# Design review of a minibinder against a cupin type-2 domain protein

The starting design is a 78-residue helical minibinder that rests its second and third helices and its C-terminal tail on the target, a cupin type-2 domain-containing protein. Every structure and binding outcome described here is computed, not measured.

Target sequence: MIVRRVAEVQEEEITEEGAKGVKKRVLLGPEEGVPNFVMRYFTVSPGGVTPLHSHPWEHEIYILEGKGEVFCGGEREGVEEGAAVFIPPDVLHQIRNTGKSSLQLLCLIPLR

Starting design: GSLYDYLMYLIMYENKKFNMEEIRELMPELRKMLDETEYRLKKLEKKGMKESERYKRLAKRRKNLYRMLWKVMSGGGI

Predicted structure:
């Protein structure tokens, strides 16, 4: 059994083109021996955005705190604390912080 | 294998950043190698050989394949 607390995990700034005010922590990934998916924790500052991109894997996202907007495949949906979001593989997507405070979310992506 | 060593070199040592076409080609190959490695480990476990040198080498190979897969997916970014 492995337990990691968010404060113990190294925070990384996302410098990928198009990202603004985004920080990431890999809470449970290959270094912890996970076989199927990686659990990541993101913070997005007010006015911040994740990269606008697509890739061959999905996201499963849970909003922990704050308010945002999810762009996915030409659709836009407002999200808030308690929202669960499925972003299919190969669909253009971006998440924006539309609130006045930090937007915090968990993101699961598959290894397999 | 030579393909494993080649990919280990490119991904882990060269730290090559991959475009999306390359990612789409590499991920299935790495997953196939991982499935084969896990199959071999399972066979050795059924024989009670978890402490053998062969098992240890395959376990390290599995760990490296997971690291390679993650590194290809992350592309050094999100």
């Amino acid at each position: 059994m492995i337990v990691r607390r968010v404060a113990e995990v190294q925070e990384e700034e996302i410098t990928e083109e198009g990202a603004k005010g985004v920080k990431k922590r890999v809470l449970l990934g290959p270094e912890e021996g996970v076989p199927n998916f990686v659990m990541r924790y993101f913070t997005v500052s007010p006015g911040g955005v994740t990269p606008l991109h697509s890739h061959p894997w999905e996201h499963e996202i849970y909003i922990l705190e704050g308010k945002g907007e999810v762009f996915c495949g030409g659709e836009r949906e407002g999200v808030e604390e308690g929202a669960a979001v499925f972003i299919p593989p190969d669909v253009l997507h971006q998440i924006r912080n539309t609130g006045k405070s930090s937007l915090q979310l968990l993101c699961l992506i598959p290894l397999r | 294998g030579s393909l494993y060593d080649y990919l280990m070199y490119l991904i882990m040592y060269e730290n090559k950043k991959f475009n999306m076409e390359e990612i789409r080609e590499l991920m299935p190959e790495l997953r196939k190698m991982l499935d084969e490695t896990e199959y071999r480990l399972k066979k050795l476990e059924k024989k009670g050989m978890k402490e053998s040198e062969r098992y240890k080498r395959l376990a390290k190979r599995r760990k490296n394949l997971y690291r390679m897969l993650w590194k290809v997916m992350s592309g050094g970014g999100i």

Helix 2 runs along the target's loops: the binder's Met20, Ile23 and Met27 lie against target His55 and Trp57, Arg24 pairs with target Asp90, and Asp35 and Glu38 pair with target Arg112. On helix 3, Tyr66 and Trp70 cover a largely nonpolar patch around target Pro30, Pro35, Val38, Ile109 and Leu111. At the tip of the tail, Ile78 meets target Phe42, Pro51 and His53.

1. E38R is worth a look, because it is predicted to impair binding relative to the starting design. Glu38, on helix 2, forms a salt bridge with target Arg112, and arginine turns those opposite charges into like ones. That may contribute, but the variant has no reliable pose from which to judge. The starting design stays.

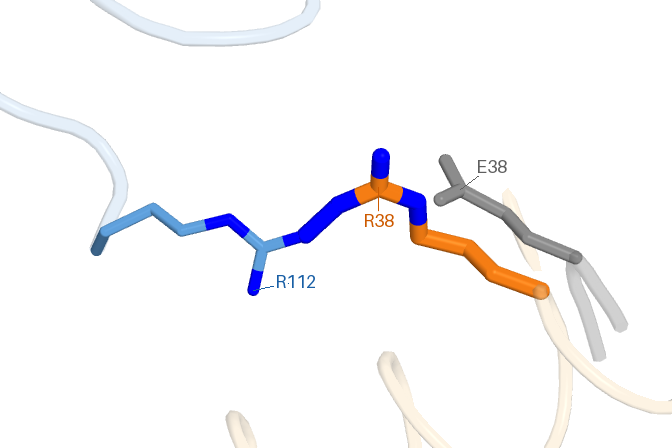
E38R beside target Arg112, with the old side chain in gray, the new one in orange and the target in blue. In every panel, a dashed line is a polar contact in that particular model; the discussion ignores those that don't recur across predictions.

2. Predicted binding strength for the M20G/E38Y variant is lower than for the starting design, which is kept. Glycine removes the helix 2 side chain that rests on target His55, and tyrosine cannot form a salt bridge with target Arg112. The binder's placement is uncertain, and neither mutation can be singled out.

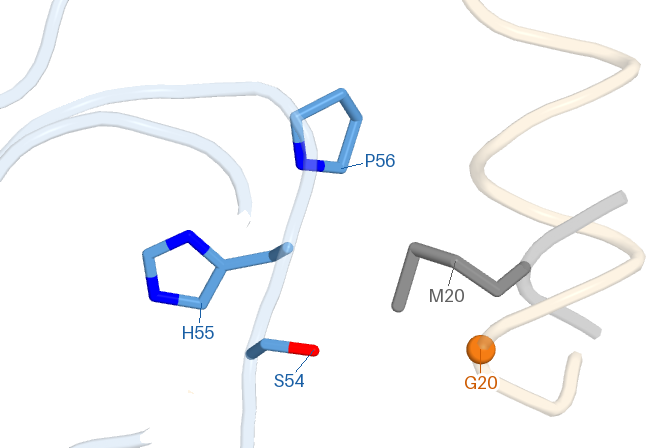
M20G near target Ser54, His55 and Pro56.

3. With W70F, the binder is expected to bind more tightly. Phenylalanine keeps this helix 3 position against target Pro30, Val38, Arg40 and Ile109, and trades Leu111 for Val26. The binder's Tyr66 also reaches target Pro30, and Lys63 hydrogen-bonds to the backbone of target Glu31. The smaller ring probably lets the helix settle better onto the patch. This becomes the best design so far.

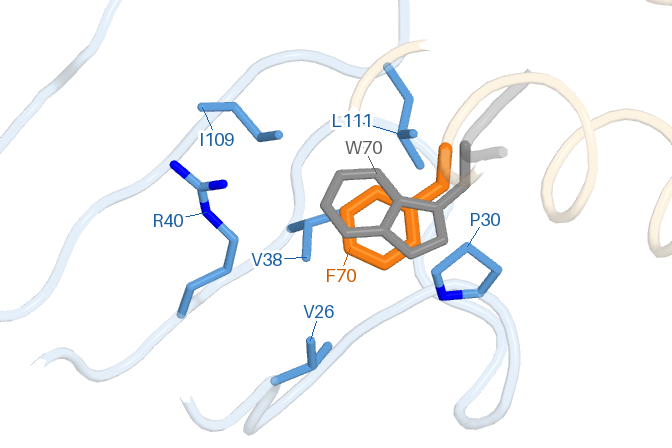
W70F among target Val26, Pro30, Val38, Arg40, Ile109 and Leu111.

4. Predicted affinity after M27K/L34F/I78V is reduced, and the binder shifts on the target. Lys27 leaves target Trp57 for a salt bridge with Glu16, while Phe34 moves from target Arg112 to Pro56. The shorter Val78 still touches target Phe42 and Thr50 but loses the backbone hydrogen bonds to His53, His55 and His59. New salt bridges apparently do not make up for the disturbed anchors, and the variant is dropped.

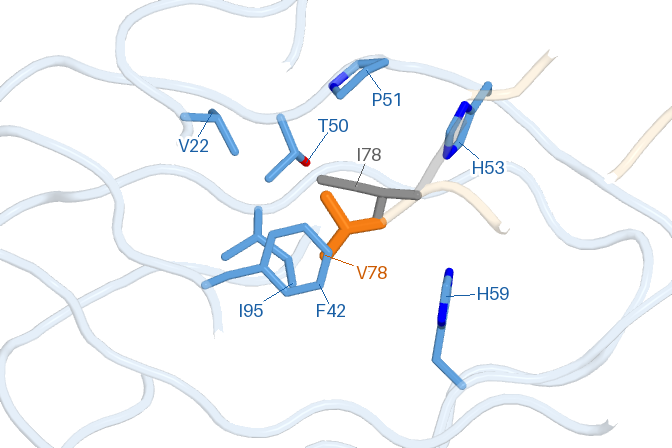
I78V with target Phe42, Thr50, Pro51, His53 and His59.

5. L34F/G77E is worth a look, because it is modelled as weakening binding. Leu34 lies against target Arg112, and Gly77 in the tail only grazes target Glu16, His53 and Trp57. A glutamate there could be crowded or repelled by target Glu16, but no dependable pose emerges to test this. Neither mutation is kept.

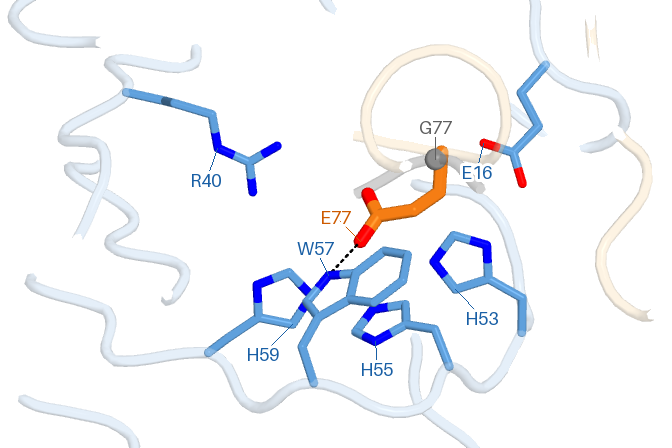
G77E near target Glu16, Arg40, His53 and Trp57.

6. Computed binding strength for E38R, now on the W70F background, is lower than for the best design so far. Here Glu38 has no stable contact to lose. Arg38 lies against the like-charged target Arg112, and the binder's Leu34 loses touch with that residue. Repulsion with nothing to offset it is a plausible cause, and Glu38 stays.

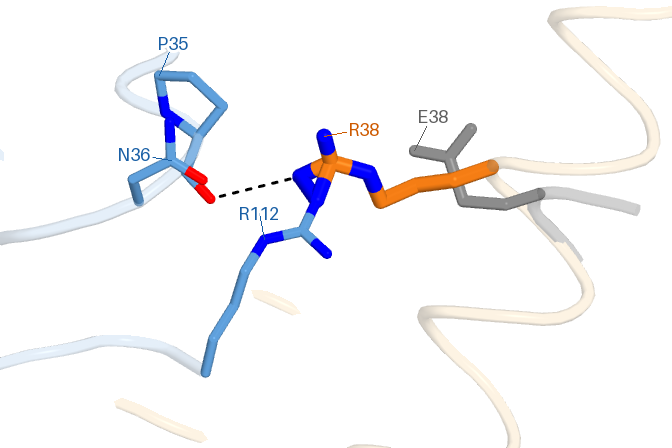
E38R near target Pro35, Asn36 and Arg112.

7. With R31K/Y66L/R67Y, the binder is expected to bind about as tightly as the best design so far, which stands. Lys31 loses the hydrogen bond to the backbone of target Leu111, Leu66 touches only that leucine, and Tyr67 swaps a salt bridge with target Glu31 for contact with Pro30. The binder's Glu38 regains its bridge to target Arg112, so gains and losses may cancel.

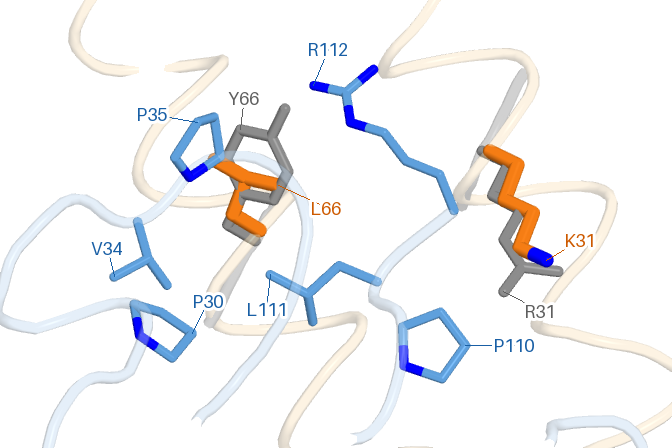
Y66L and R31K near target Pro30, Pro35, Leu111 and Arg112.

8. Modelled affinity after M20L/L34M is reduced, so the variant is set aside. Both helix 2 positions keep their partners, target His55 and Arg112 respectively. The only loss is a distant hydrogen bond from the backbone of the binder's Ile78 to target His55, so the contacts explain little.

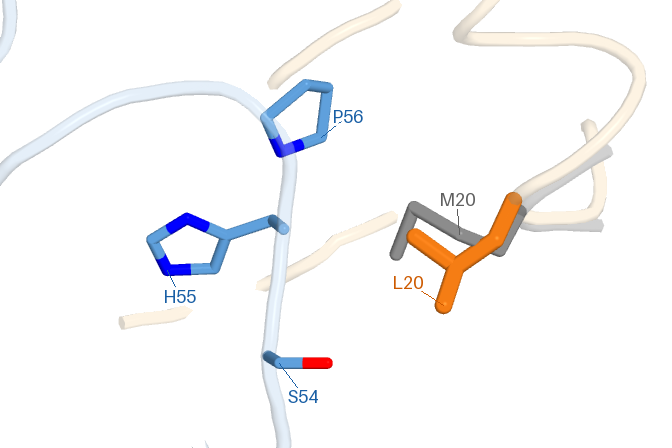
M20L beside target Ser54, His55 and Pro56.

9. R24K/R67W/M73Q is worth a look, because it is predicted to impair binding severely. It alters both arginines that pair with target Asp90 and Glu31, and puts a polar amide where Met73 lies against target Trp57 and Ile109. Lost charge pairing and poorer nonpolar packing could both matter, though the pose is too uncertain to say. The variant is discarded.

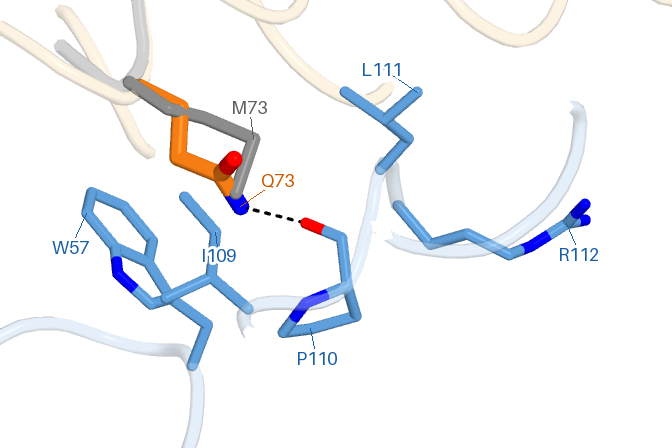
M73Q near target Trp57, Ile109, Pro110 and Leu111.

10. Predicted binding strength for the Y66H/S74D variant is higher than for the best design so far. His66 keeps a ring against target Pro30, Pro35 and Leu111, although it gives up Arg112 and the hydrogen bond to Pro35. Late in helix 3, Ser74 hardly reaches target Lys24, whereas Asp74 forms salt bridges with both Lys24 and Arg40 of the target. Charge complementarity is an attractive explanation, but the mutations are not tested apart. Both are carried forward.

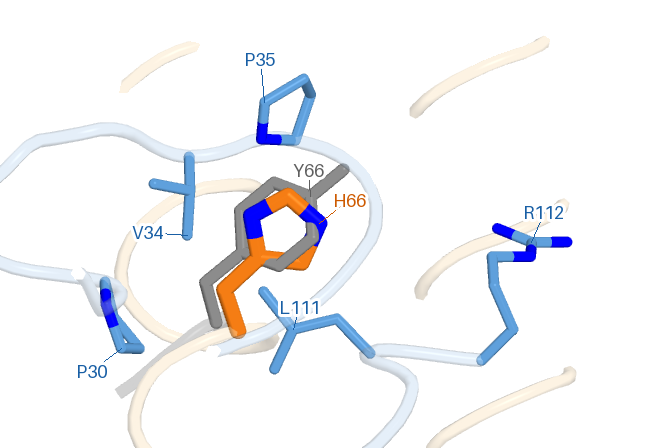
Y66H with target Pro30, Pro35, Leu111 and Arg112.

11. With R31E/K63P/I78L, the binder is expected to bind less tightly. Glu31 loses the arginine's hydrogen bonds to the backbone of target Pro56 and Arg112, and Pro63 makes no lasting contact and may strain helix 3. Leu78 extends its packing to target Ile61 and Cys107, but a more enclosed tail does not rescue the combination. None is kept.

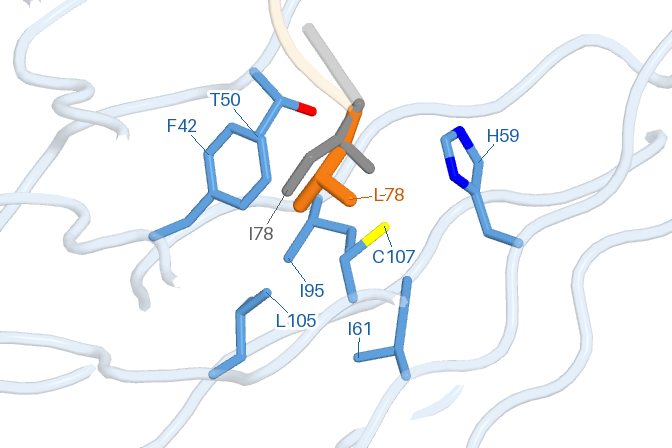
I78L among target Phe42, Thr50, His59, Ile61, Leu105 and Cys107.

12. Computed affinity after E38R/G76H/G77S is improved. Arg38 gives up the salt bridge to target Arg112 and sits near that like charge, but now hydrogen-bonds to the backbone of target Pro35 and Leu111. In the tail, His76 hydrogen-bonds to target Glu16 and lies against Trp57, while Ser77 adds a backbone bond to target Glu16 and contact with Phe42. Since E38R alone fares worse in two earlier backgrounds, its new bonds may offset the repulsion, or the tail may supply the gain. All three are carried forward.

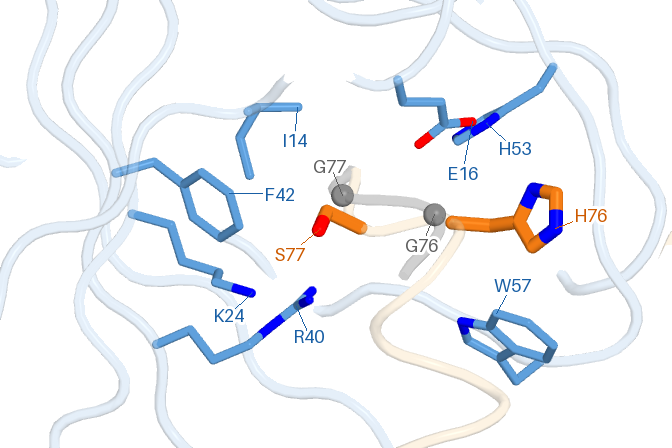
G77S and G76H near target Glu16, Arg40, Phe42 and Trp57.

13. R31Y/F70W is worth a look, because it is predicted to weaken binding greatly. Tyr31 loses the backbone hydrogen bonds to target Pro56 and Arg112, and the binder's Arg38 loses its own. Trp70 touches the same target residues as Phe70, so its bulk seems to add nothing. This agrees with variant 3, although Tyr31 may share the blame. The variant is dropped.

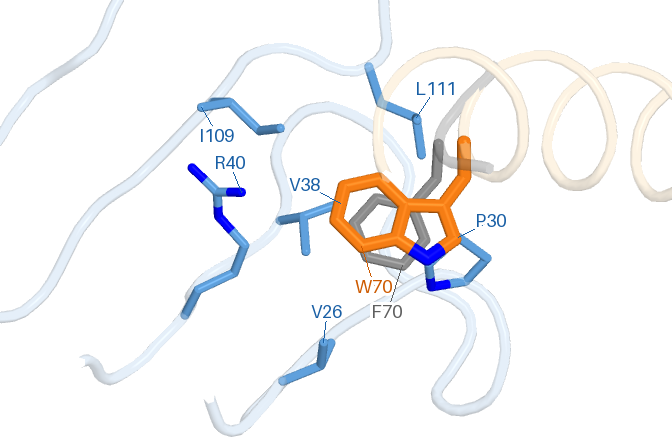
F70W among target Val26, Pro30, Val38, Arg40 and Ile109.

14. Modelled binding strength for the L69F/M73S variant is lower than for the best design so far, which is retained. Phe69 reaches only the leucine's existing partners, target Leu111 and Arg112. The short Ser73 keeps target Trp57 but loses Ile109, and the binder's Phe70 comes away from target Arg40. Helix 3 probably fits the surface less closely.

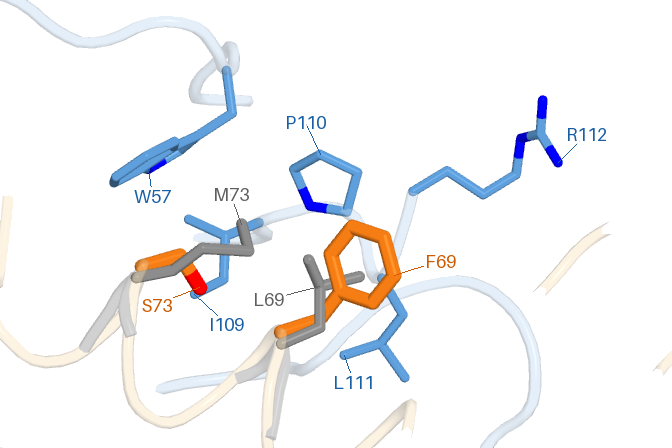
M73S and L69F near target Trp57, Ile109, Leu111 and Arg112.

15. With I78Q, the binder is expected to bind less tightly. Ile78 sits among target Phe42, Thr50, His59, Ile95 and Cys107, with backbone hydrogen bonds to His53 and His93. Gln78 holds none of these, and the neighboring Ser77 lets go of target Arg40 and Phe42. This single mutation suggests that a nonpolar side chain anchors the tail, and Ile78 stays.

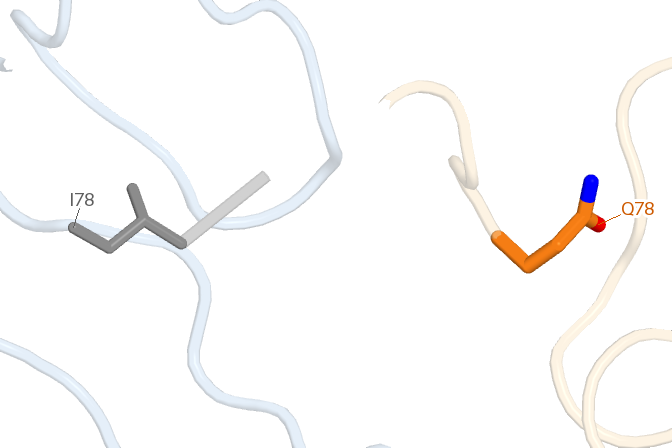
I78Q, with the old binder laid onto the new pose and no target residue close enough to draw.

16. Predicted affinity after P28A/D35T/R57E is improved, and all three mutations are carried forward. None of these positions holds a steady target contact before or after. The binder's Lys63 regains its hydrogen bond to the backbone of target Glu31, while Arg31 and Asp74 each lose an interaction. The contacts do not explain the gain, though replacing a proline may steady helix 2.

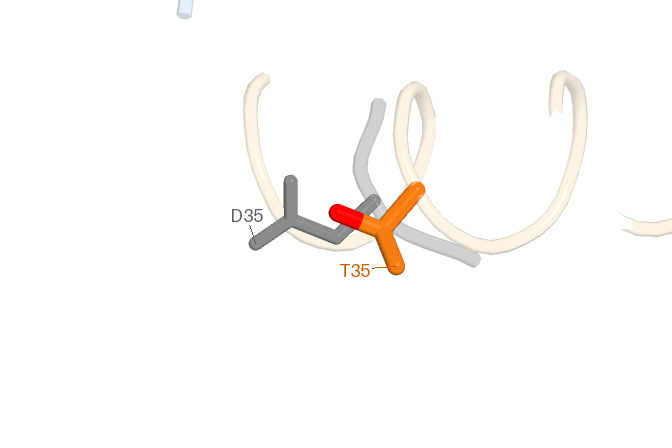
D35T, with no target residue close enough to draw.

17. R38G/F70Y/D74A is worth a look, because it is computed to impair binding. Gly38 forfeits the backbone hydrogen bonds to target Pro35 and Leu111, and Ala74 loses the salt bridge with target Lys24. Tyr70 keeps all the phenylalanine's partners, so the lost polar contacts are the more visible cost, although the added hydroxyl cannot be cleared. The variant is not kept.

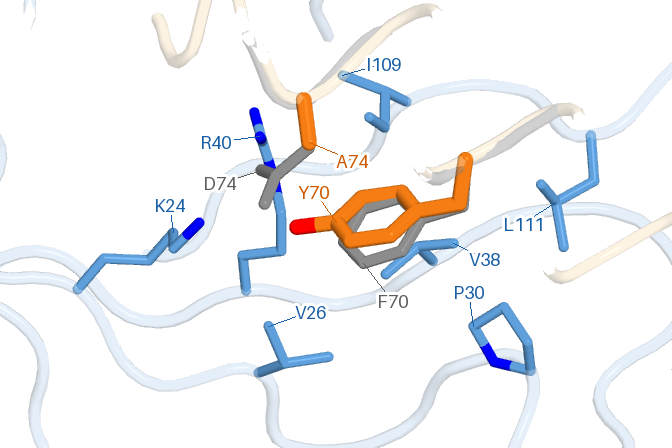
F70Y and D74A near target Lys24, Val26, Pro30, Val38, Arg40 and Ile109.

18. Predicted binding strength for the H76S variant is about level with the best design so far. Ser76 stays against target Trp57 but loses target Glu16, while the binder's Asp74 recovers its salt bridge with target Arg40. The histidine's hydrogen bond therefore appears dispensable. His76 is retained.

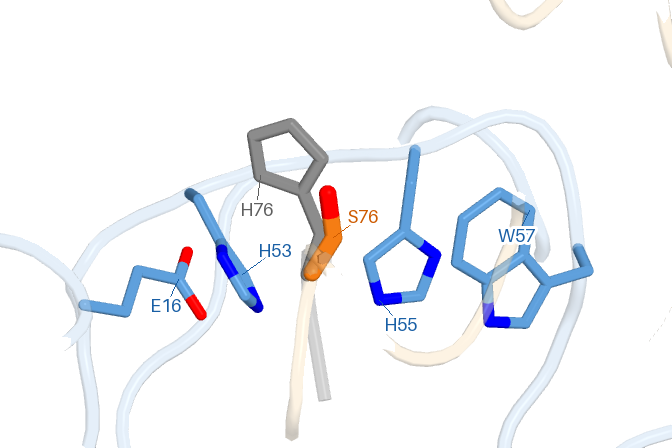
H76S near target Glu16, His53, His55 and Trp57.

The best design overall is variant 16, which carries P28A/D35T/E38R/R57E/Y66H/W70F/S74D/G76H/G77S. It has a confidently modelled interface and is predicted to bind far better than the starting design.

Final design: GSLYDYLMYLIMYENKKFNMEEIRELMAELRKMLTETRYRLKKLEKKGMKESERYKELAKRRKNLHRMLFKVMDGHSI

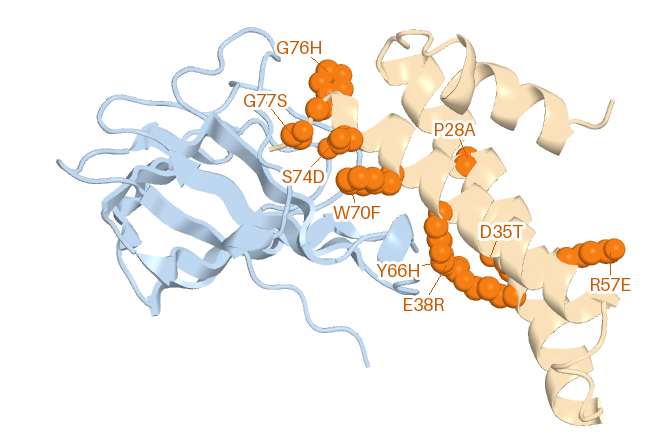
The final complex, with the target in pale blue, the binder in pale orange and side chains that differ from the start as orange spheres.

The predictions favor two nonpolar anchors, each supported by a single mutation. Binder position 70 does better with phenylalanine than tryptophan on the patch around target Val26, Pro30, Val38 and Ile109. Position 78 does better with isoleucine than glutamine in the pocket around target Phe42, Ile95 and Cys107, and its valine and leucine replacements appear only in weaker combinations.

The remaining preferences come mostly from combined mutations and are less certain. The predictions favor methionines at binder positions 20, 27 and 73 along target His55, Pro56 and Trp57, and an acid at 74 facing target Lys24. Arginines at binder positions 24 and 31 can pair with target Asp90 and reach the target's backbone near Arg112, respectively. Arginine at 38 appears acceptable only where it also finds backbone hydrogen bonds, while position 76 tolerates histidine or serine. On this evidence, avoid polar side chains at 73 or 78, extra bulk at 70, and an uncompensated positive charge beside target Arg112.